How does a small helical protein grip a surface that mixes charged and oily side chains? The site here, on a DUF4369 domain-containing protein from Odoribacter, is mostly helical, with lysines, arginines and glutamates lying among aliphatic residues and tyrosines. A binder has to cover the nonpolar parts while compensating any polar group it strips of water.

Target sequence: MKSFGLRIGLFIFFLNACSPNEIRIGGECRGLVGDTVVLYGLSAENGDTLLLAVQRVEKGIIDLRTDELQLPAKVGLGIGGKKIFFIVDSKEIVCLGKEEQDSSKIRIESGELEREYQVVYRILNQKYEMPAQKLQEKIQVLEGRQEKTESERKALEELYRNLDRCKRYKKEYIKKTIQANPTHELSLFLLWDELGDEVECQDSLFREMKIMNKKSNIYRLLAQKLL

Starting binder, an 80-residue minibinder: MDIDEMDIAEVAAMIEEFFEEMLNRVNDEEDKELVREVKEDYKKYAKFKEGGGGKPISELRFLLRNLIILFEEFIEEERE

Computed backbone of the complex, before any changes:
């Protein structure tokens, strides 16, 4: 009888290891009735997009589930040809259609990492991305002219310098944020999303991090690329 | 003071002080609006958690570090 209880416990342990990380994205979204919603993820092996779940919304209720991710991970919710990307760090994520008639107003209430990420990107967008977009628009106009005055050529050079400055300052802000948070898993997402084109810097910063959870999708994705 | 050694009350008080100082010091209206939007993000998360428990101190420490970095960027811009 003693060995019977031990064998049952061992058998249950093997079965439960098959899906320990099920996450659910659920909520009331009446603006999506009749739409198909798709949950995407990133492969920890190579960064390829994975299709994790699909649902046709029939009663204004979203209930998407997957057990293919080790949290924290980045996911995308595909709605009407658009994708909403966000970080998942808990097993329950709420999706709400705040205005029932307008599917563009879908709100994702994820966890702490996503909230922190959104604060960083509000700052990056206002301080760097929006000004850079305005500069690019001015550059487009001036470069479209066939003959430029000396004043216009000088103005164009200044626009390129200002655009380069915006891009550098954005990168510096991101690097400062990562360096100030070497144990925080949000830094992994900033590394992946923003420093992928500066592989030497990305590698250096990753090696300086002291992340405890090395089994997460995001950690494994960076480790596969850099180590 | 090391932020990792601050308790939750000290972190929260410093966060409020940085919001106030940035709004008083920043002259550019778009930058003031950014500060107000970040403050609203903070308050929305506070309301979301009131029924279920307190905020994790890690989230508040991260916000404080972000505000310090943002404040330094505003100061750098004024000197240029």
């Amino acid at each position: 009888m003693k060995s019977f209880g031990l064998r049952i416990g061992l058998f249950i342990f093997f079965l439960n290891a098959c899906s320990p990380n099920e996450i659910r994205i659920g909520g009331e979204c009446r603006g999506l009735v009749g739409d198909t919603v798709v949950l995407y993820g990133l492969s920890a092996e190579n960064g390829d997009t994975l299709l994790l779940a699909v649902q046709r919304v029939e009663k204004g209720i979203i209930d998407l589930r997957t057990d293919e991710l080790q949290l924290p991970a980045k996911v995308g919710l595909g709605i009407g040809g658009k994708k909403i990307f966000f970080i998942v760090d808990s097993k329950e994520i709420v999706c709400l259609g705040k205005e029932e008639q307008d599917s563009s107003k879908i709100r994702i209430e994820s966890g702490e990492l996503e909230r922190e990420y959104q604060v960083v990107y509000r700052i990056l967008n206002q301080k760097y991305e929006m000004p850079a977009q305005k500069l690019q628009e001015k550059i487009q106009v001036l470069e479209g002219r066939q003959e430029k005055t000396e004043s216009e050529r000088k103005a164009l050079e200044e626009l390129y310098r200002n655009l380069d400055r915006c891009k550098r300052y954005k990168k510096e802000y991101i690097k400062k944020t990562i360096q100030a948070n070497p144990t925080h898993e949000l830094s992994l997402f900033l590394l992946w999303d923003e420093l992928g084109d500066e592989v030497e810097c990305q590698d250096s910063l990753f090696r300086e991090m002291k992340i405890m959870n090395k089994k997460s999708n995001i950690y494994r994705l960076l480790a596969q690329k850099l180590l | 003071m090391d932020i990792d050694e601050m308790d939750i009350a000290e972190v929260a008080a410093m966060i409020e002080e940085f919001f106030e100082e940035m709004l008083n010091r920043v002259n550019d209206e778009e930058d003031k609006e950014l500060v107000r939007e970040v403050k609203e993000d903070y308050k929305k998360y506070a309301k979301f958690k009131e029924g279920g428990g307190g905020k994790p101190i890690s989230e508040l420490r991260f916000l404080l570090r972000n505000l310090i970095i943002l404040f330094e960027e505003f100061i750098e811009e004024e000197r240029e």

None of these binders has been made or assayed, so all structures and binding outcomes are computed. The binder meets the target mainly through its second and third helices. At each step a script makes substitutions in the incumbent, the best design so far.

## Step 1: K49L and E80Y

Problem: Do K49L, in helix 2, and E80Y, at the binder's C-terminus, push predicted affinity up or down?

Solution: Down, sharply. Lys49 sits near the target's like-charged Arg115, and Glu80 hydrogen-bonds to the target's Tyr169. The variant has no reliable pose, so its contacts are unknown and neither substitution can be singled out. The starting design stays.

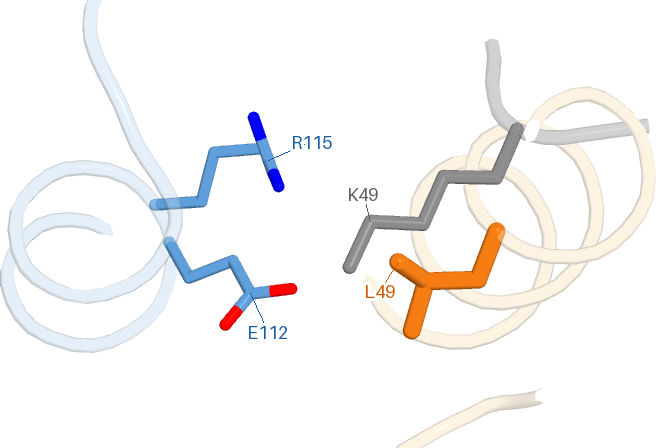
K49L beside target Glu112 and Arg115, with the old side chain gray, the new one orange and target residues blue. Only one of the repeated predictions is pictured each time, with dashes for its possible hydrogen bonds; the text goes by what most predictions agree on, which may be fewer bonds.

## Step 2: E59L and E73Y

Problem: True or false: E59L with E73Y, both in helix 3, weakens predicted binding.

Solution: True, and by a lot. Glu59 forms a salt bridge with the target's Arg115, while Glu73 pairs with its Lys176 and hydrogen-bonds to its Tyr128. Neither replacement can supply a negative charge, which may matter, but no trustworthy pose emerges to show why the pair fails.

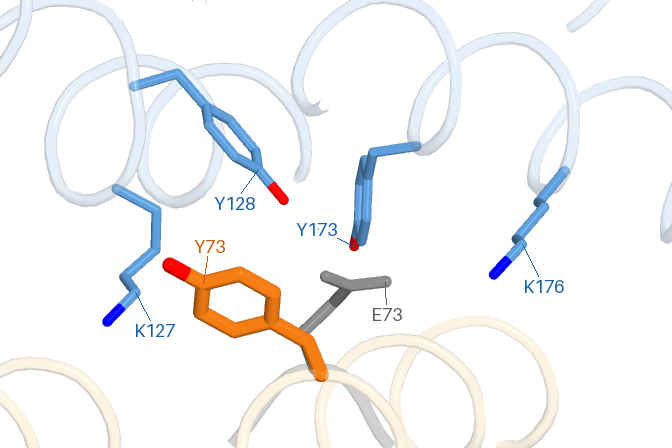
E73Y with target Lys127, Tyr128, Tyr173 and Lys176.

## Step 3: E37N

Problem: Should E37N, in helix 2, be considered a gain-of-binding variant?

Solution: Yes, it is predicted to gain binding. Glu37 packs against the target's Arg122 and forms a salt bridge with it. Asn37 keeps the packing and trades the bridge for a hydrogen bond to the target's Gln126, while the binder's Leu70 gains contact with target Lys127. The trade may be affordable because binder Asp41 already pairs with Arg122. E37N joins the incumbent.

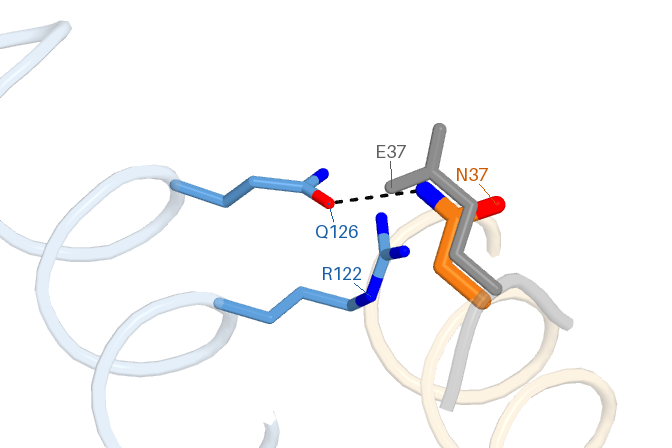
E37N with target Arg122 and Gln126.

## Step 4: V38A

Problem: What is the predicted binding consequence of V38A, in helix 2?

Solution: Decline, and a steep one. Val38 rests against the target's Ile123, and the alanine variant cannot be placed with confidence. Removing valine's methyl groups may leave a gap at the interface or between the binder's own helices. Valine stays.

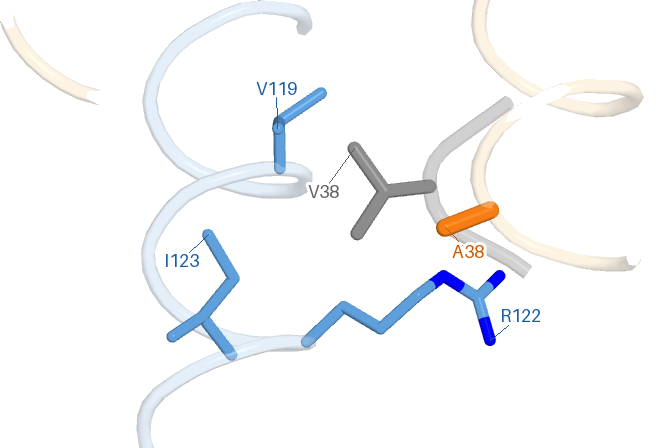
V38A laid onto the earlier design's pose, with target Val119, Arg122 and Ile123.

## Step 5: E73T

Problem: Would E73T, in helix 3, leave predicted binding unaffected?

Solution: No, it rises. Thr73 keeps the packing on the target's Tyr173 but gives up the salt bridge to its Lys176. The binder's Glu76 takes over that bridge, and its Glu77 gains a hydrogen bond to target Tyr128. A compact side chain seems to let the neighbors supply the polar contacts, even though binder Lys55 now approaches the like-charged target Arg115. E73T is carried forward.

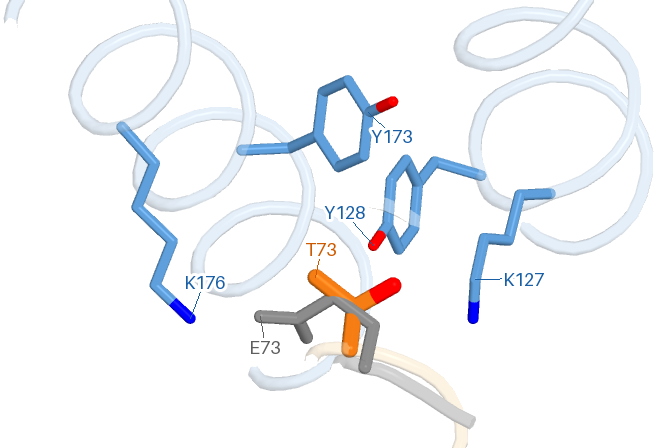
E73T with target Lys127, Tyr128, Tyr173 and Lys176.

## Step 6: S58D

Problem: How should S58D, early in helix 3, rank against the incumbent in predicted binding?

Solution: About level. Ser58 hydrogen-bonds to the target's Glu112, whereas Asp58 only grazes Glu112 and Glu116. Binder Glu59 also loses its backbone hydrogen bond to Glu112, but the repulsion between Lys55 and Arg115 disappears, perhaps offsetting the losses. The incumbent stands.

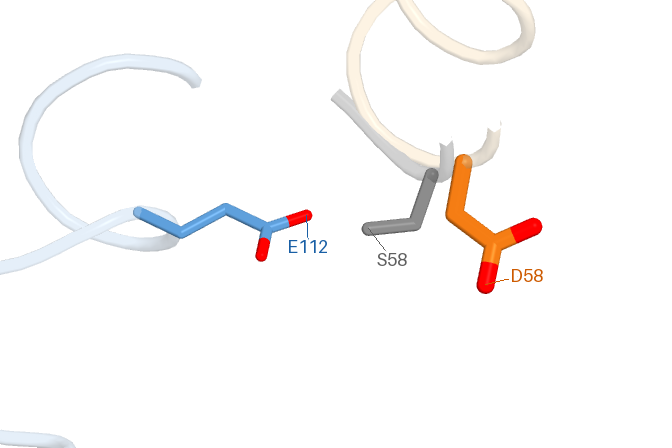
S58D with target Glu112.

## Step 7: R65L

Problem: Which way does R65L, in helix 3, move predicted affinity?

Solution: Far down. Arginine and leucine alike just brush the target's Ala180 and Asn181, so leucine finds no new surface to cover. The binder's Leu70 loses its packing on target Tyr173, but the contacts hardly explain so large a drop. Arg65 stays.

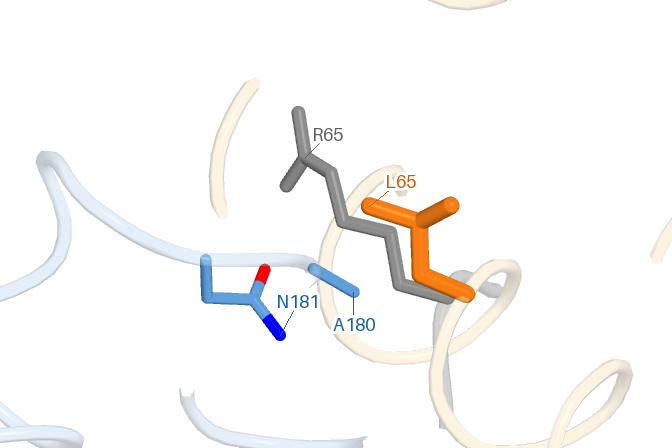
R65L with target Ala180 and Asn181.

## Step 8: E59Q and F74H

Problem: True or false: E59Q with F74H, both in helix 3, makes a weaker binder in the model.

Solution: True, much weaker. Neutral Gln59 still touches the target's Glu112 but loses the backbone hydrogen bond to it, the Arg115 salt bridge and the packing on Glu116. His74 scarcely reaches target Lys127, where Phe74 packs. Binder Ser58 loses its hydrogen bond too. Both positions give up contacts, so blame cannot be divided, and the pair is dropped.

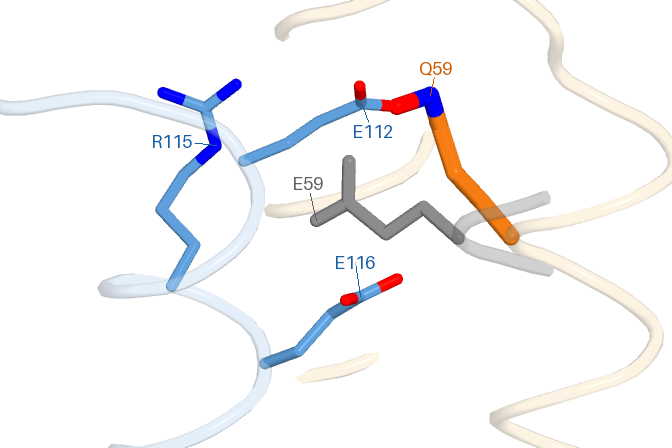
E59Q with target Glu112, Arg115 and Glu116.

## Step 9: L70H and E80K

Problem: Does L70H, in helix 3, together with the terminal E80K count as a gain-of-binding variant?

Solution: No, it is predicted to lose heavily. Leu70 spans the target's Ile123, Lys127 and Tyr173, while the more polar His70 keeps only Ile123. Lys80 still hydrogen-bonds to target Tyr169, but loses Glu80's packing there and its salt bridge to Arg168. Poorer nonpolar cover and the charge reversal could each contribute. Neither is kept.

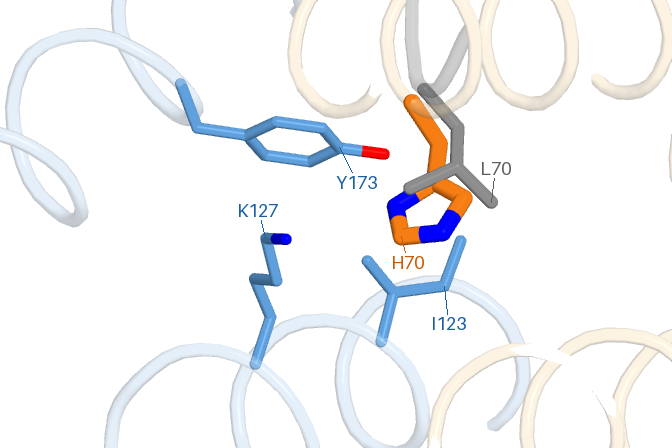
L70H with target Ile123, Lys127 and Tyr173.

## Step 10: F62S

Problem: What verdict describes the predicted effect on binding of F62S, in helix 3?

Solution: Decline. The Phe62 ring lies among the target's Glu116, Val120, Asn181, His184 and Leu186. Ser62 offers just a hydrogen bond to Asn181, and binder Ser58 and Glu59 lose their hold on target Glu112. Helix 2 picks up contacts, but apparently not enough to replace the buried ring. Phe62 stays.

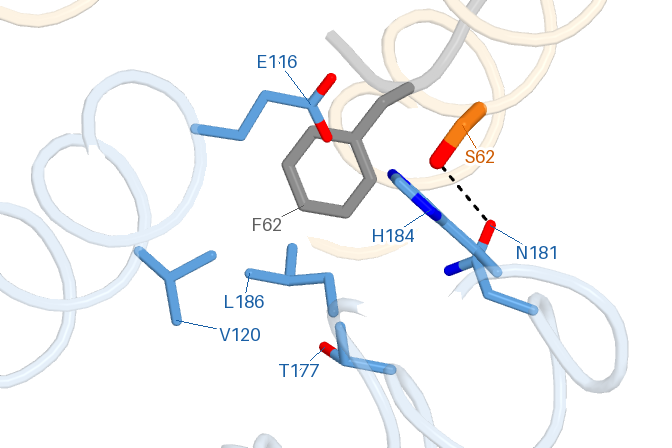
F62S with target Glu116, Val120, Thr177, Asn181, His184 and Leu186.

## Step 11: R65T

Problem: Is it true that R65T, in helix 3, leaves predicted binding unaffected?

Solution: Yes, essentially. Like arginine, threonine makes only glancing contact with the target's Ala180 and Asn181. Arginine's charge therefore seems dispensable. Given the leucine result, this peripheral position may simply prefer a polar side chain. The incumbent is unchanged.

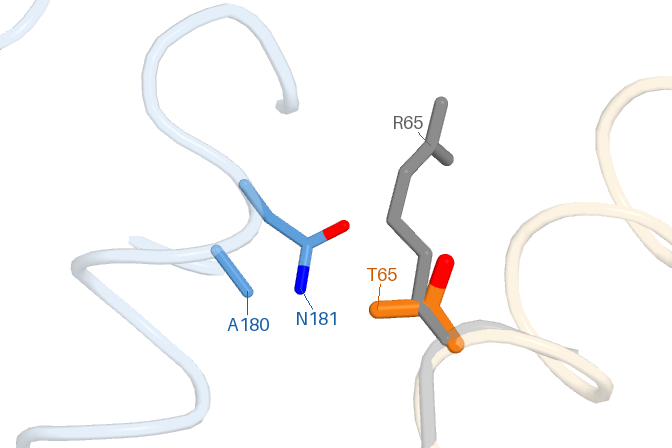
R65T with target Ala180 and Asn181.

## Step 12: E77F

Problem: Where does E77F, late in helix 3, rank against the incumbent in modelled binding?

Solution: Below it. Glu77 forms a salt bridge with the target's Lys127, hydrogen-bonds to Tyr128, and packs on Tyr128 and Tyr169. Phe77 packs on Lys127 and Tyr169 but can make neither polar bond. Binder Asp31 picks up a bridge to Lys127, while Glu80 loses its own to Arg168. This spot appears to favor a carboxylate over a ring, and Glu77 stays.

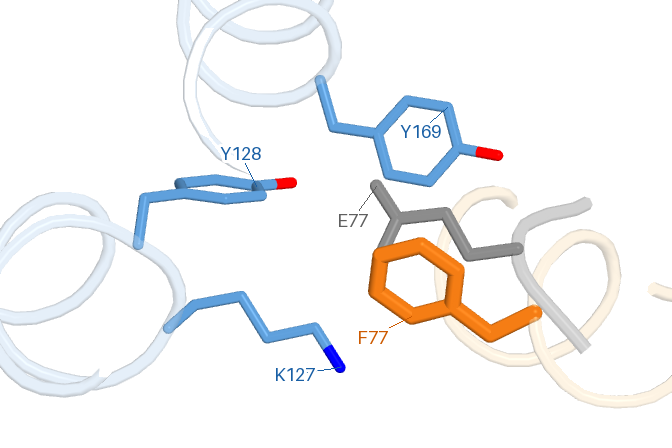
E77F with target Lys127, Tyr128 and Tyr169.

## Step 13: L63Y

Problem: Does L63Y, in helix 3, send predicted affinity up or down?

Solution: Neither, it seems. The larger Tyr63 packs against the target's Val119, which Leu63 hardly reaches. Meanwhile the binder's Leu34 and Asn37 stop packing on target Arg122, so the gain and losses may cancel. Leucine stays.

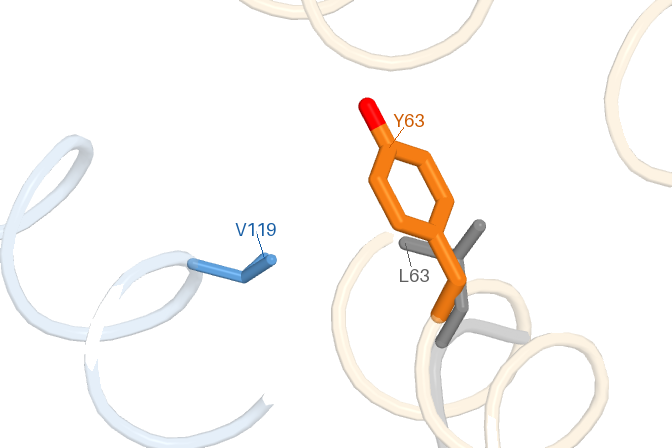
L63Y with target Val119.

## Step 14: F62I

Problem: True or false: F62I, in helix 3, lowers predicted affinity.

Solution: True. Of the target residues that surround the phenyl ring, Ile62 packs only on His184. Binder Ser58 and Glu59 lose their hydrogen bonds to target Glu112, and Glu59 its bridge to Arg115. With serine also falling short, the pocket seems to need phenylalanine's size and flat shape as well as its hydrophobicity. Phe62 is retained.

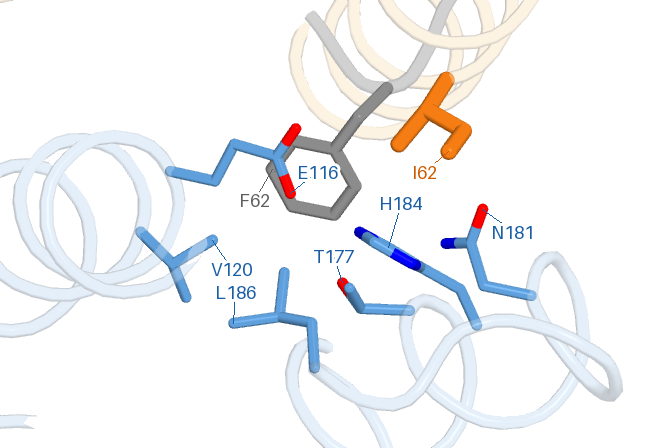
F62I with target Glu116, Val120, Thr177, Asn181, His184 and Leu186.

## Step 15: Y45Q and K49F

Problem: Should Y45Q with K49F, both in helix 2, be called a gain-of-binding variant?

Solution: Yes, predicted binding improves. Tyr45 packs on the target's Arg115, whereas Gln45 has no lasting target contact, and position 49 has none before or after. The benefit looks indirect: binder Phe48 now packs on Arg115, and binder Lys55 leaves that arginine for a salt bridge with target Glu112. Val38's contact with Ile123 and Glu59's backbone hydrogen bond are lost along the way. Neither substitution can claim the credit alone, and both join the incumbent.

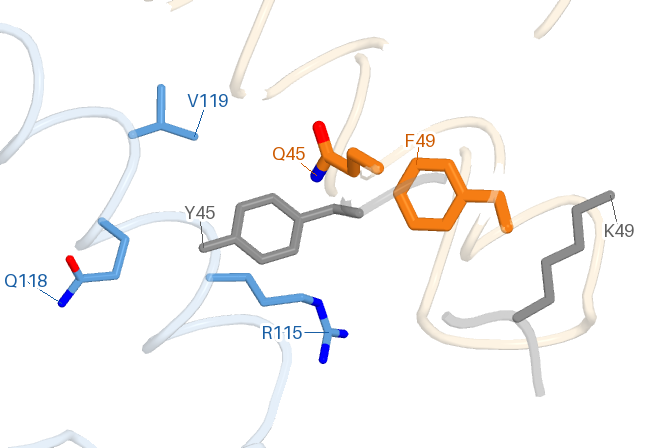
Y45Q and K49F with target Arg115, Gln118 and Val119.

## Step 16: D41E and S58D

Problem: What do D41E, in helix 2, and S58D, in helix 3, do to predicted binding?

Solution: Weaken. The longer Glu41 keeps the salt bridge to the target's Arg122, but binder Asn37 stops packing there. Asp58 again forfeits the hydrogen bond to target Glu112, and binder Lys55 loses its packing on that residue. S58D alone was neutral, but in an earlier incumbent, so D41E cannot safely be blamed. The pair is dropped.

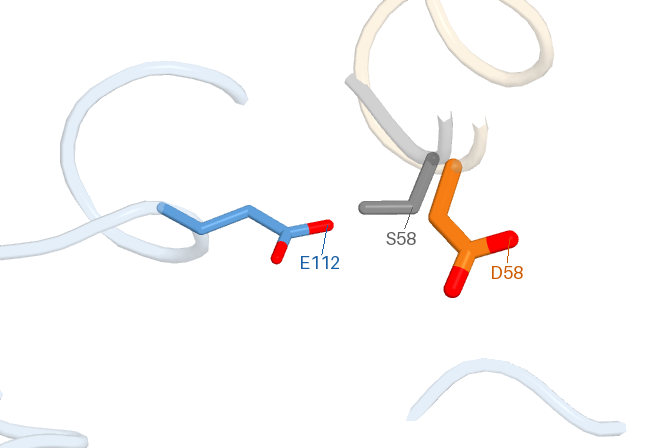
S58D with target Glu112.

## What this target wants

The best design carries E37N, Y45Q, K49F and E73T. It is predicted to bind far better than the start, with a confidently modelled interface.

Final sequence: MDIDEMDIAEVAAMIEEFFEEMLNRVNDEEDKELVRNVKEDYKKQAKFFEGGGGKPISELRFLLRNLIILFETFIEEERE

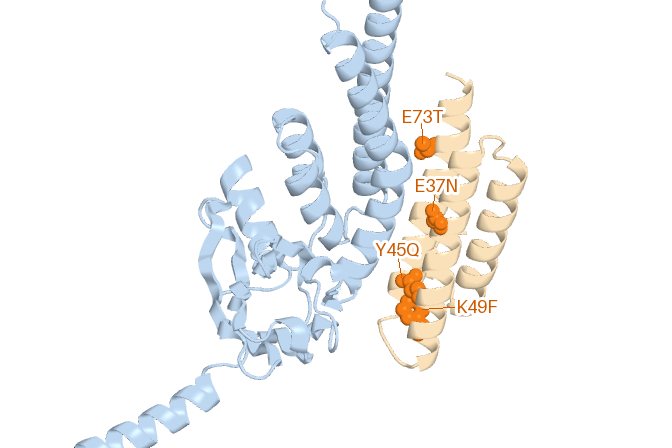
The final complex, with the target pale blue, the binder pale orange and side chains that differ from the start as orange spheres.

The predictions favor a nonpolar center, with binder Phe62 in the pocket by target Val120, His184 and Leu186. Binder Leu34, Ile69, Leu70 and Phe74 cover the stretch around target Ile123, Lys127 and Tyr173, and Phe48 lies against Arg115.

Around that center, they favor matched charges: binder Asp41 with target Arg122, Glu59 with Arg115, Glu76 with Lys176, Glu77 with Lys127, and Lys55 with Glu112, which also accepts a hydrogen bond from Ser58. Several of these pairings were never probed alone. At binder positions 37 and 73, compact neutral asparagine and threonine do better than glutamate, apparently because neighbors can supply the charge.

The predictions argue against shrinking Phe62 or Val38, putting phenylalanine at 77, or placing leucine at 65. Replacing Glu59, Leu70, Phe74 or Glu80 also looks risky, though that evidence comes only from paired substitutions.